Scientist: The target is the Obg domain of the GTPase Obg from Prochlorococcus marinus: MQFIDQANIILKAGKGGNGIVSFRREKFVPAGGPSGGNGGKGGSIILVADNNLQTLLDFKFNREIFAKDGFKGGPNKRSGASGENTILKVPCGTEVRDVHTGIILGDLTIDKQSLTIAHGGRGGHGNAYYLSNQNRAPESFTEGQEGEIWEVQLELKLL

The starting binder is a nanobody: QVQLQESGGGLVQAGGSLRLSCAASGTIFRLYTMGWYRQAPGKERELVASIGSDGSTNYADSVKGRFTISRDNAKNTVYLQMNSLKPEDTAVYYCAVLRGSSNIDNARDTYWGQGTQVTVSS

Modelled complex:
Amino acid sequence: MQFIDQANIILKAGKGGNGIVSFRREKFVPAGGPSGGNGGKGGSIILVADNNLQTLLDFKFNREIFAKDGFKGGPNKRSGASGENTILKVPCGTEVRDVHTGIILGDLTIDKQSLTIAHGGRGGHGNAYYLSNQNRAPESFTEGQEGEIWEVQLELKLL
Amino acid sequence: QVQLQESGGGLVQAGGSLRLSCAASGTIFRLYTMGWYRQAPGKERELVASIGSDGSTNYADSVKGRFTISRDNAKNTVYLQMNSLKPEDTAVYYCAVLRGSSNIDNARDTYWGQGTQVTVSS
Repeated sequence: MQFIDQANIILKAGKGGNGIVSFRREKFVPAGGPSGGNGGKGGSIILVADNNLQTLLDFKFNREIFAKDGFKGGPNKRSGASGENTILKVPCGTEVRDVHTGIILGDLTIDKQSLTIAHGGRGGHGNAYYLSNQNRAPESFTEGQEGEIWEVQLELKLL
Repeated sequence: QVQLQESGGGLVQAGGSLRLSCAASGTIFRLYTMGWYRQAPGKERELVASIGSDGSTNYADSVKGRFTISRDNAKNTVYLQMNSLKPEDTAVYYCAVLRGSSNIDNARDTYWGQGTQVTVSS
């Protein structure tokens, strides 16, 4: 039986999806209205306490954890889908600490308690977002925002 | 612990070029967004360029078209190629490791190198 009470892992949340530039095609109109949608949010990394776990062994061999990126926006103001969150189950009594600063990010003490460590990036804006009286045919968009990255130590505090 | 070592700074005449390098250790370099910042005397430190883990780049307006950021993940190194240098580019240039930008406000959990001086003479 192998008991692991500490593990260092890296958590990288998903990037937001890009916005797009799109215009509606309209008969007899030289340029249709802007219709590019926003990108979706990147997936977050969420730790969840689980009463049935007693060791951090799973993290000895799986030390780089990712969530999915958000999807780009679509035409007709369609927002991109959000990226899927990644759920990591840890034993109750697990403390989460930033390895670079030593600051405690949280403590998971109660079964099913959850803690979001790495937040997914915000989706970018499509050109439809930039419509204004001063700009009736915007060609601007933004990229999705990077998700957070955290290097953390998990420590199981058993009494 | 993250460690960043800048090199390639120096004195150059206006219109000249320099290439800055920053070697990183103590972290999984390929997963991070890397950035170059600069600070002129009496001014706040400002972002010059950044490059994400996916290779996406961002530049300050003042350097677009003149500076190019790149990375070599095999060497854990980020570069800043600086062309058409102007006296206004004179500053200490800092390499940075960025954690992303979600709800950490404008505070950046950023690891900095010691900096390298770039001086552009007229």

Numbering each chain sequentially, how does it sit?

Colleague: In CDR1, I28, L31 and Y32 cover the target's I10, F66 and I149, while R30 pairs with its E64. CDR2 reaches target K15, and R99 in CDR3 meets target D98 and W150. These structures and all the outcomes are predictions, with no measurements behind them.

Scientist: Does predicted binding go down after R99M?

Colleague: Yes, sharply. Arginine forms a salt bridge with target D98, lies against W150 and makes a backbone hydrogen bond with I149. Methionine yields no reliable pose, suggesting that a flexible, nonpolar chain is insufficient here.

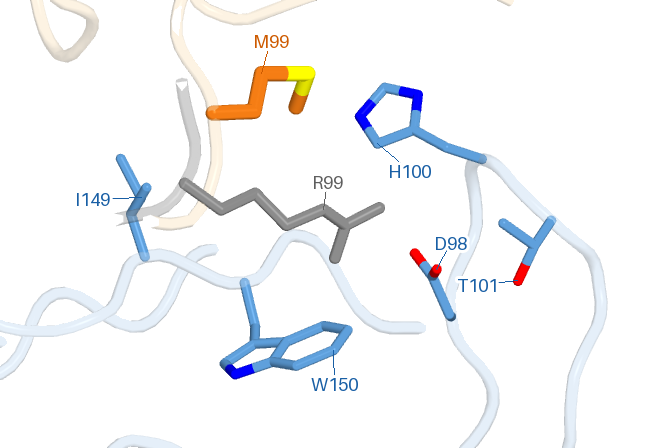
R99M near target D98, I149 and W150, with the old side chain gray, the new one orange and target residues blue. The close-ups each come from a single predicted structure, whose polar contacts are dashed; the text goes by what most predictions agree on, which may be fewer bonds.

Scientist: How would you classify the predicted effect of S102N on binding?

Colleague: Essentially unchanged. This CDR3 serine only grazes the target, and asparagine makes no lasting contact. The baseline, our best design so far, stays.

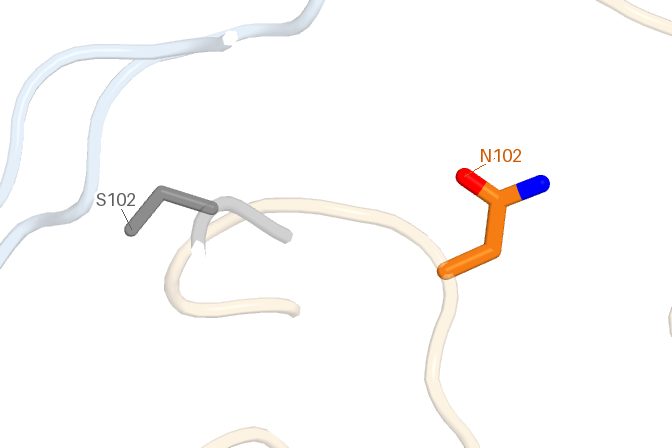
S102N, with the old binder overlaid on the new pose and no target residue close enough to draw.

Scientist: Evaluate G26R, R99E and D109E together: better, worse or equivalent?

Colleague: A much worse predicted binder, with no dependable pose. G26 and D109 have little or no contact to lose. R99E would face target D98 with a like charge, making it the likeliest culprit, though this trial cannot isolate it.

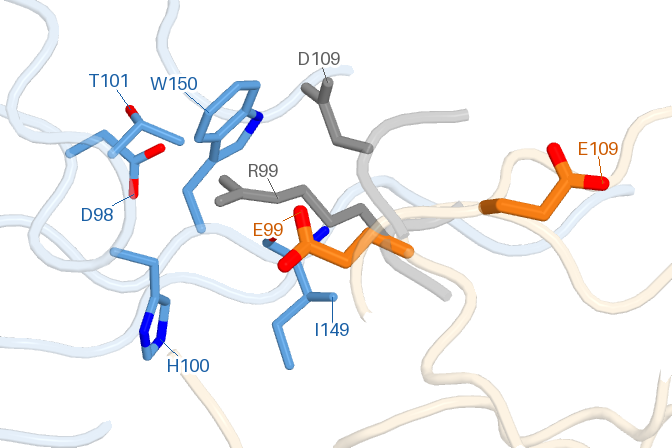
R99E and D109E, overlaid on the earlier pose, with target D98, I149 and W150.

Scientist: Do Y32L, N103G and Y111T lower predicted binding?

Colleague: Yes, greatly, and the pose becomes uncertain. Y32 rests on target I149 and hydrogen-bonds to E151, Y111 touches target H100, and N103 has no steady partner. Losing the aromatic rings may matter, but the effects are entangled.

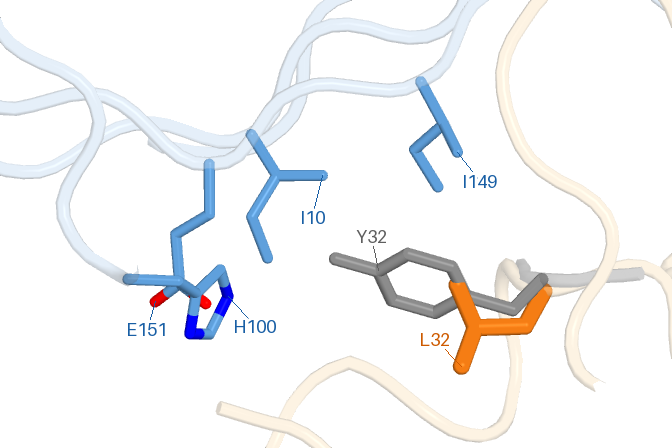
Y32L near target I10, I149 and E151.

Scientist: Classify the effect of D54S with R99H.

Colleague: Predicted binding increases, and this becomes the baseline. D54 pairs with target K15 but sits near the negative E146. Serine still touches K15 and hydrogen-bonds to E146, plausibly relieving repulsion. Histidine gives up the D98 salt bridge and lies against target H100 and W150.

Nearby, binder G100 gains a backbone hydrogen bond with target I149, S56 switches from K15 to E143, and L31 loses its backbone bond to K12. Neither substitution can take sole credit.

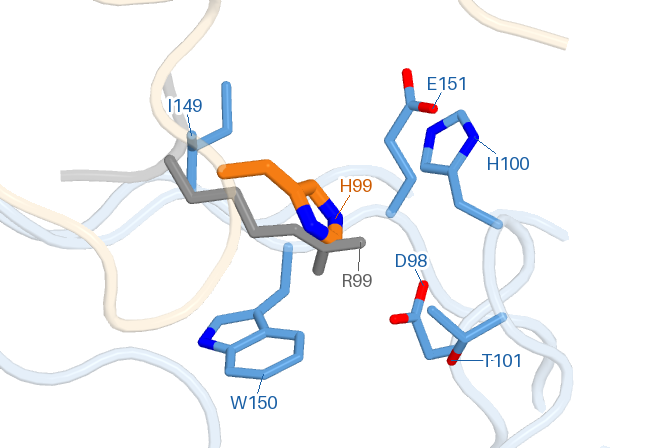
R99H near target D98, H100 and W150.

Scientist: Is Y32I with S54R better, worse or equivalent?

Colleague: Far worse in the prediction, with no convincing pose. Isoleucine removes the ring resting on target I149, while arginine replaces the serine bonded to E146, bringing bulk and positive charge beside K15. Either could be responsible.

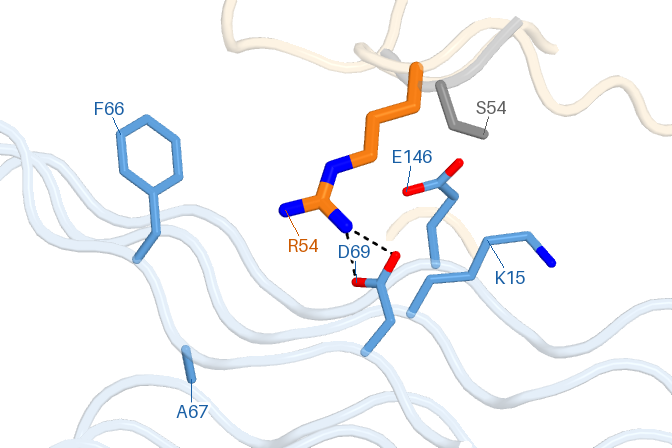
S54R near target K15, F66 and E146.

Scientist: Is binding expected to drop with S53G and N103D?

Colleague: Yes, it drops. S53 only brushes target K12 and E146, and glycine still brushes E146. Position 103 loses a faint touch on Q145. Such small contact changes don't explain the decline.

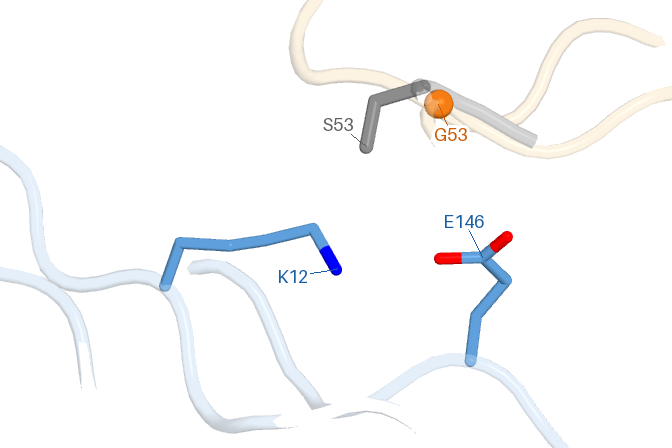
S53G near target K12 and E146.

Scientist: Where would you class R30P, L31P and Y32K?

Colleague: As a large predicted decrease, leaving no trustworthy pose. They remove the side chains that pair with target E64 and cover I10, F66 and I149. Consecutive prolines could also distort CDR1.

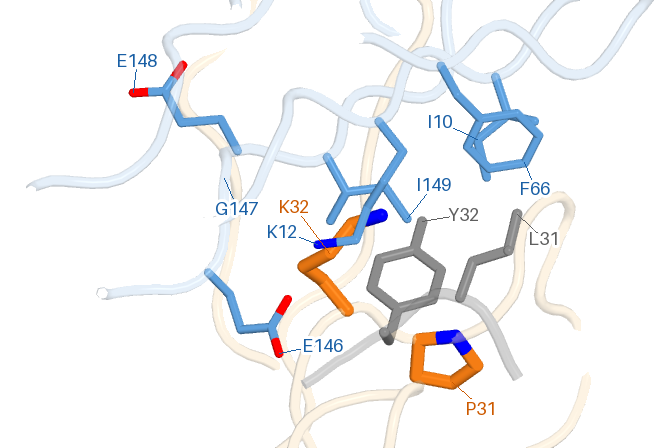
Y32K and L31P, overlaid on the earlier pose, with target I10, F66 and I149.

Scientist: How does H99S compare with the baseline?

Colleague: It is a much worse predicted binder. Histidine lies against target H100 and W150, whereas serine holds no steady contact. Polarity alone seems insufficient without the size to reach those rings.

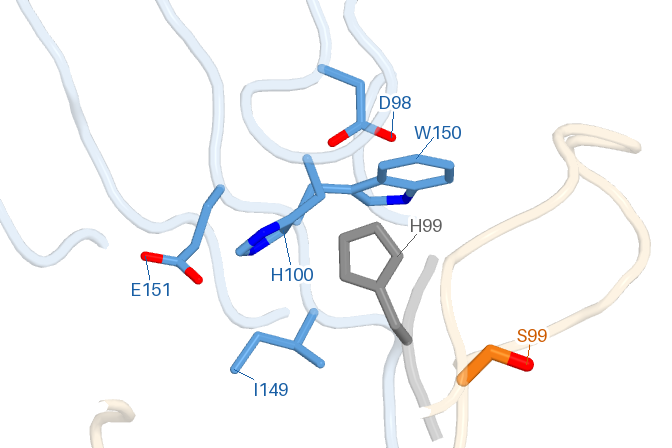
H99S near target H100 and W150.

Scientist: Do L31V, L98A and N103L weaken predicted binding?

Colleague: Yes, substantially. L31 spans target I10, F66 and I149, but the shorter valine reaches only F66. Binder position 98 loses its slight touch on I149, while L103 settles against Q145. Reduced hydrophobic coverage is a plausible cause, though not an isolated one.

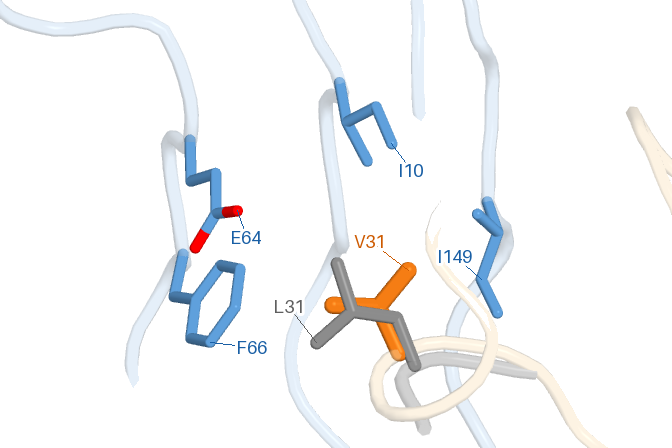
L31V near target I10, F66 and I149.

Scientist: Classify Y32W together with G100P.

Colleague: Predicted binding falls steeply, and no pose is reliable. Binder G100 bonds to the backbone of target I149, and proline restricts the backbone and lacks an amide hydrogen. Tryptophan might also crowd I149, where Y32 rests.

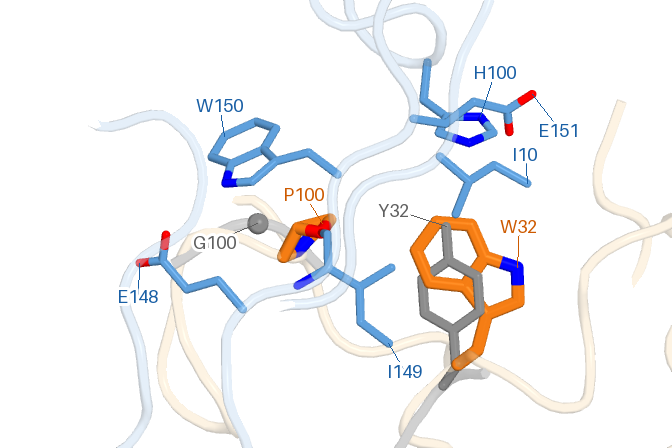
Y32W and G100P near target I149, W150 and E151.

Scientist: What is the verdict on G26L, I28V and I104V?

Colleague: A better predicted binder, and the new baseline. V28 keeps the contact with target I10 and adds E151, although L31 loses I10. L26 only skims target H100 and E151, and position 104 still has no steady partner. These shifts don't clearly explain the gain.

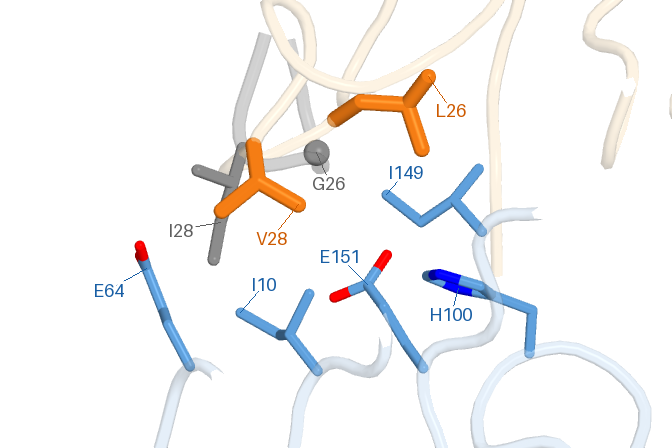
I28V and G26L near target I10, H100 and E151.

Scientist: Does H99Y bring predicted binding down?

Colleague: No, it goes up, and tyrosine is carried forward. Histidine touches target W150 and bonds to the I149 backbone. Tyrosine gives up that bonding but nestles among target D98, H100, I149, W150 and E151, hydrogen-bonding to D98 and the E151 backbone. L31 loses I149, yet the larger ring with its polar tip appears to more than compensate.

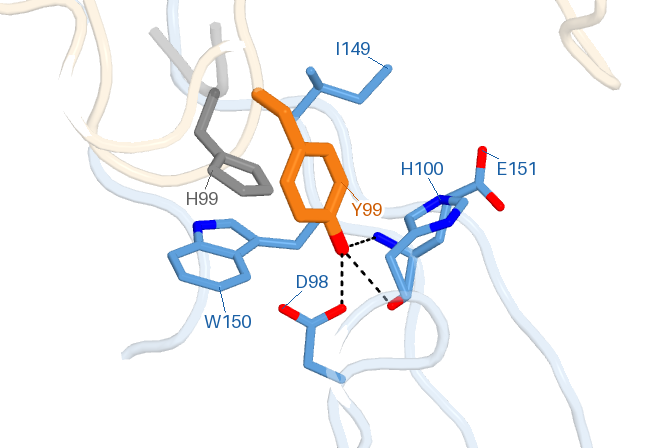
H99Y among target D98, H100, I149, W150 and E151.

Scientist: How would you classify S101P?

Colleague: Predicted binding is greatly decreased. The binder's serine merely grazes target E148 and W150, and proline grazes Q145 and E146 instead. However, Y99 loses its contacts with D98 and its packing on I149, suggesting that proline reshapes the loop positioning it.

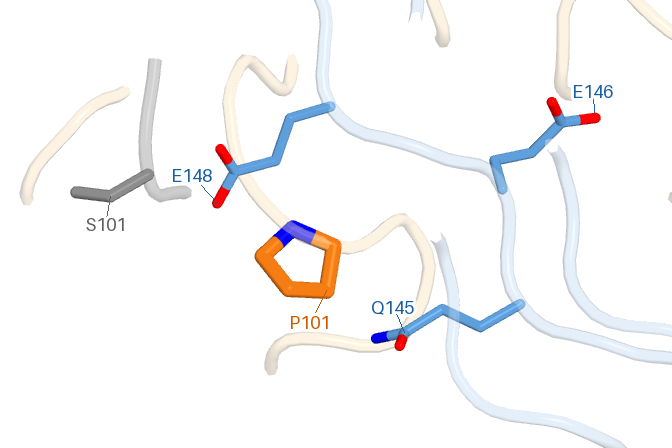
S101P, with the old binder overlaid on the new pose, near target Q145, E146 and E148.

Scientist: Evaluate S53Y with D105T.

Colleague: A worse predicted binder. In this baseline, S53 hydrogen-bonds to target E146 through both side chain and backbone. Tyrosine keeps the backbone bond and reaches K12 and F66, while position 105 loses a light touch on Q145. The added packing may not repay the lost serine bond.

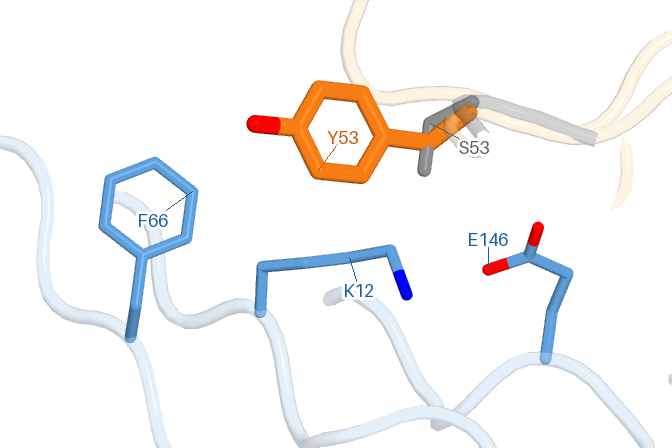
S53Y near target K12, F66 and E146.

Scientist: Does D109H reduce predicted binding?

Colleague: Yes, it does. Neither residue at this CDR3 position touches the target steadily, so the contacts offer no explanation.

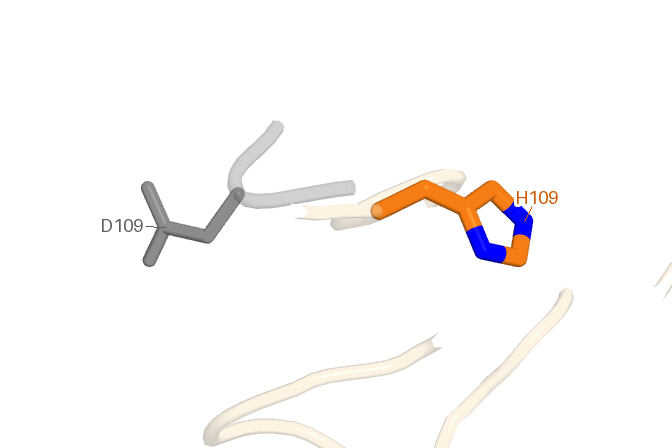
D109H, with the old binder overlaid on the new pose and no target residue close enough to draw.

Scientist: Classify R30H, G52E and S101Y together.

Colleague: A large predicted decrease. H30 loses the salt bridge to target E64. Unlike the glycine, E52 pairs with K15, but it sits near the negative E143 and E146, and S54 loses a hydrogen bond to E146. Y101 now rests on W150 and L31 regains its backbone bond to K12, but the charge penalties may outweigh those gains.

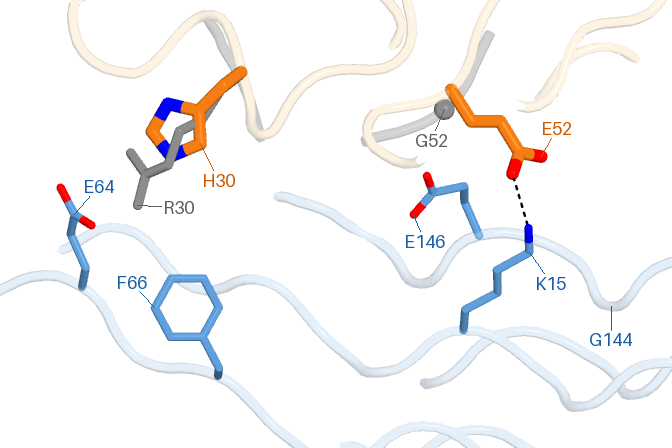
G52E and R30H near target K15, E64 and E146.

Scientist: Which design comes out best overall?

Colleague: The one carrying G26L, I28V, D54S, R99Y and I104V, predicted to bind far better than the start, with a confident interface: QVQLQESGGGLVQAGGSLRLSCAASLTVFRLYTMGWYRQAPGKERELVASIGSSGSTNYADSVKGRFTISRDNAKNTVYLQMNSLKPEDTAVYYCAVLYGSSNVDNARDTYWGQGTQVTVSS

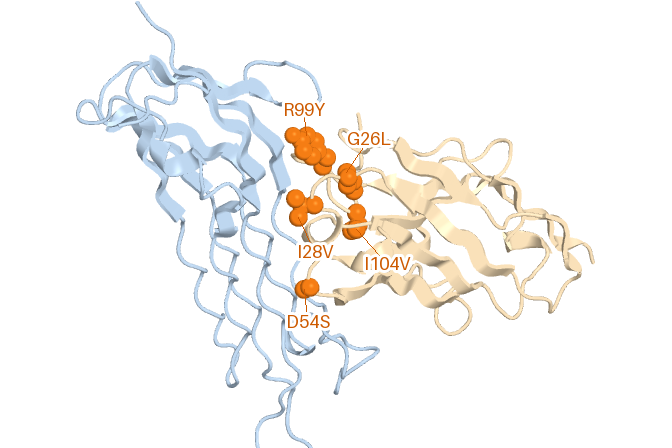
The final complex, with the target pale blue, the binder pale orange and side chains that differ from the start as orange spheres.

Scientist: What does this target want from a binder?

Colleague: The predictions favor a large, flat side chain with hydrogen-bonding ability at binder position 99, with tyrosine doing best against target D98, H100 and W150. Beside it, G100 bonds to the I149 backbone. In CDR1, they favor hydrophobic V28 and L31 over target I10 and F66, aromatic Y32 at I149 and E151, and positive R30 opposite E64. In CDR2, small, neutral serines at 53, 54 and 56 suit target E146 and E143.

They disfavor methionine or serine at 99 and proline at 101. With less certainty, since those substitutions come in groups, they also argue against replacing Y32, shortening L31, putting prolines in the contacting loops, and placing bulky or acidic side chains near target E146.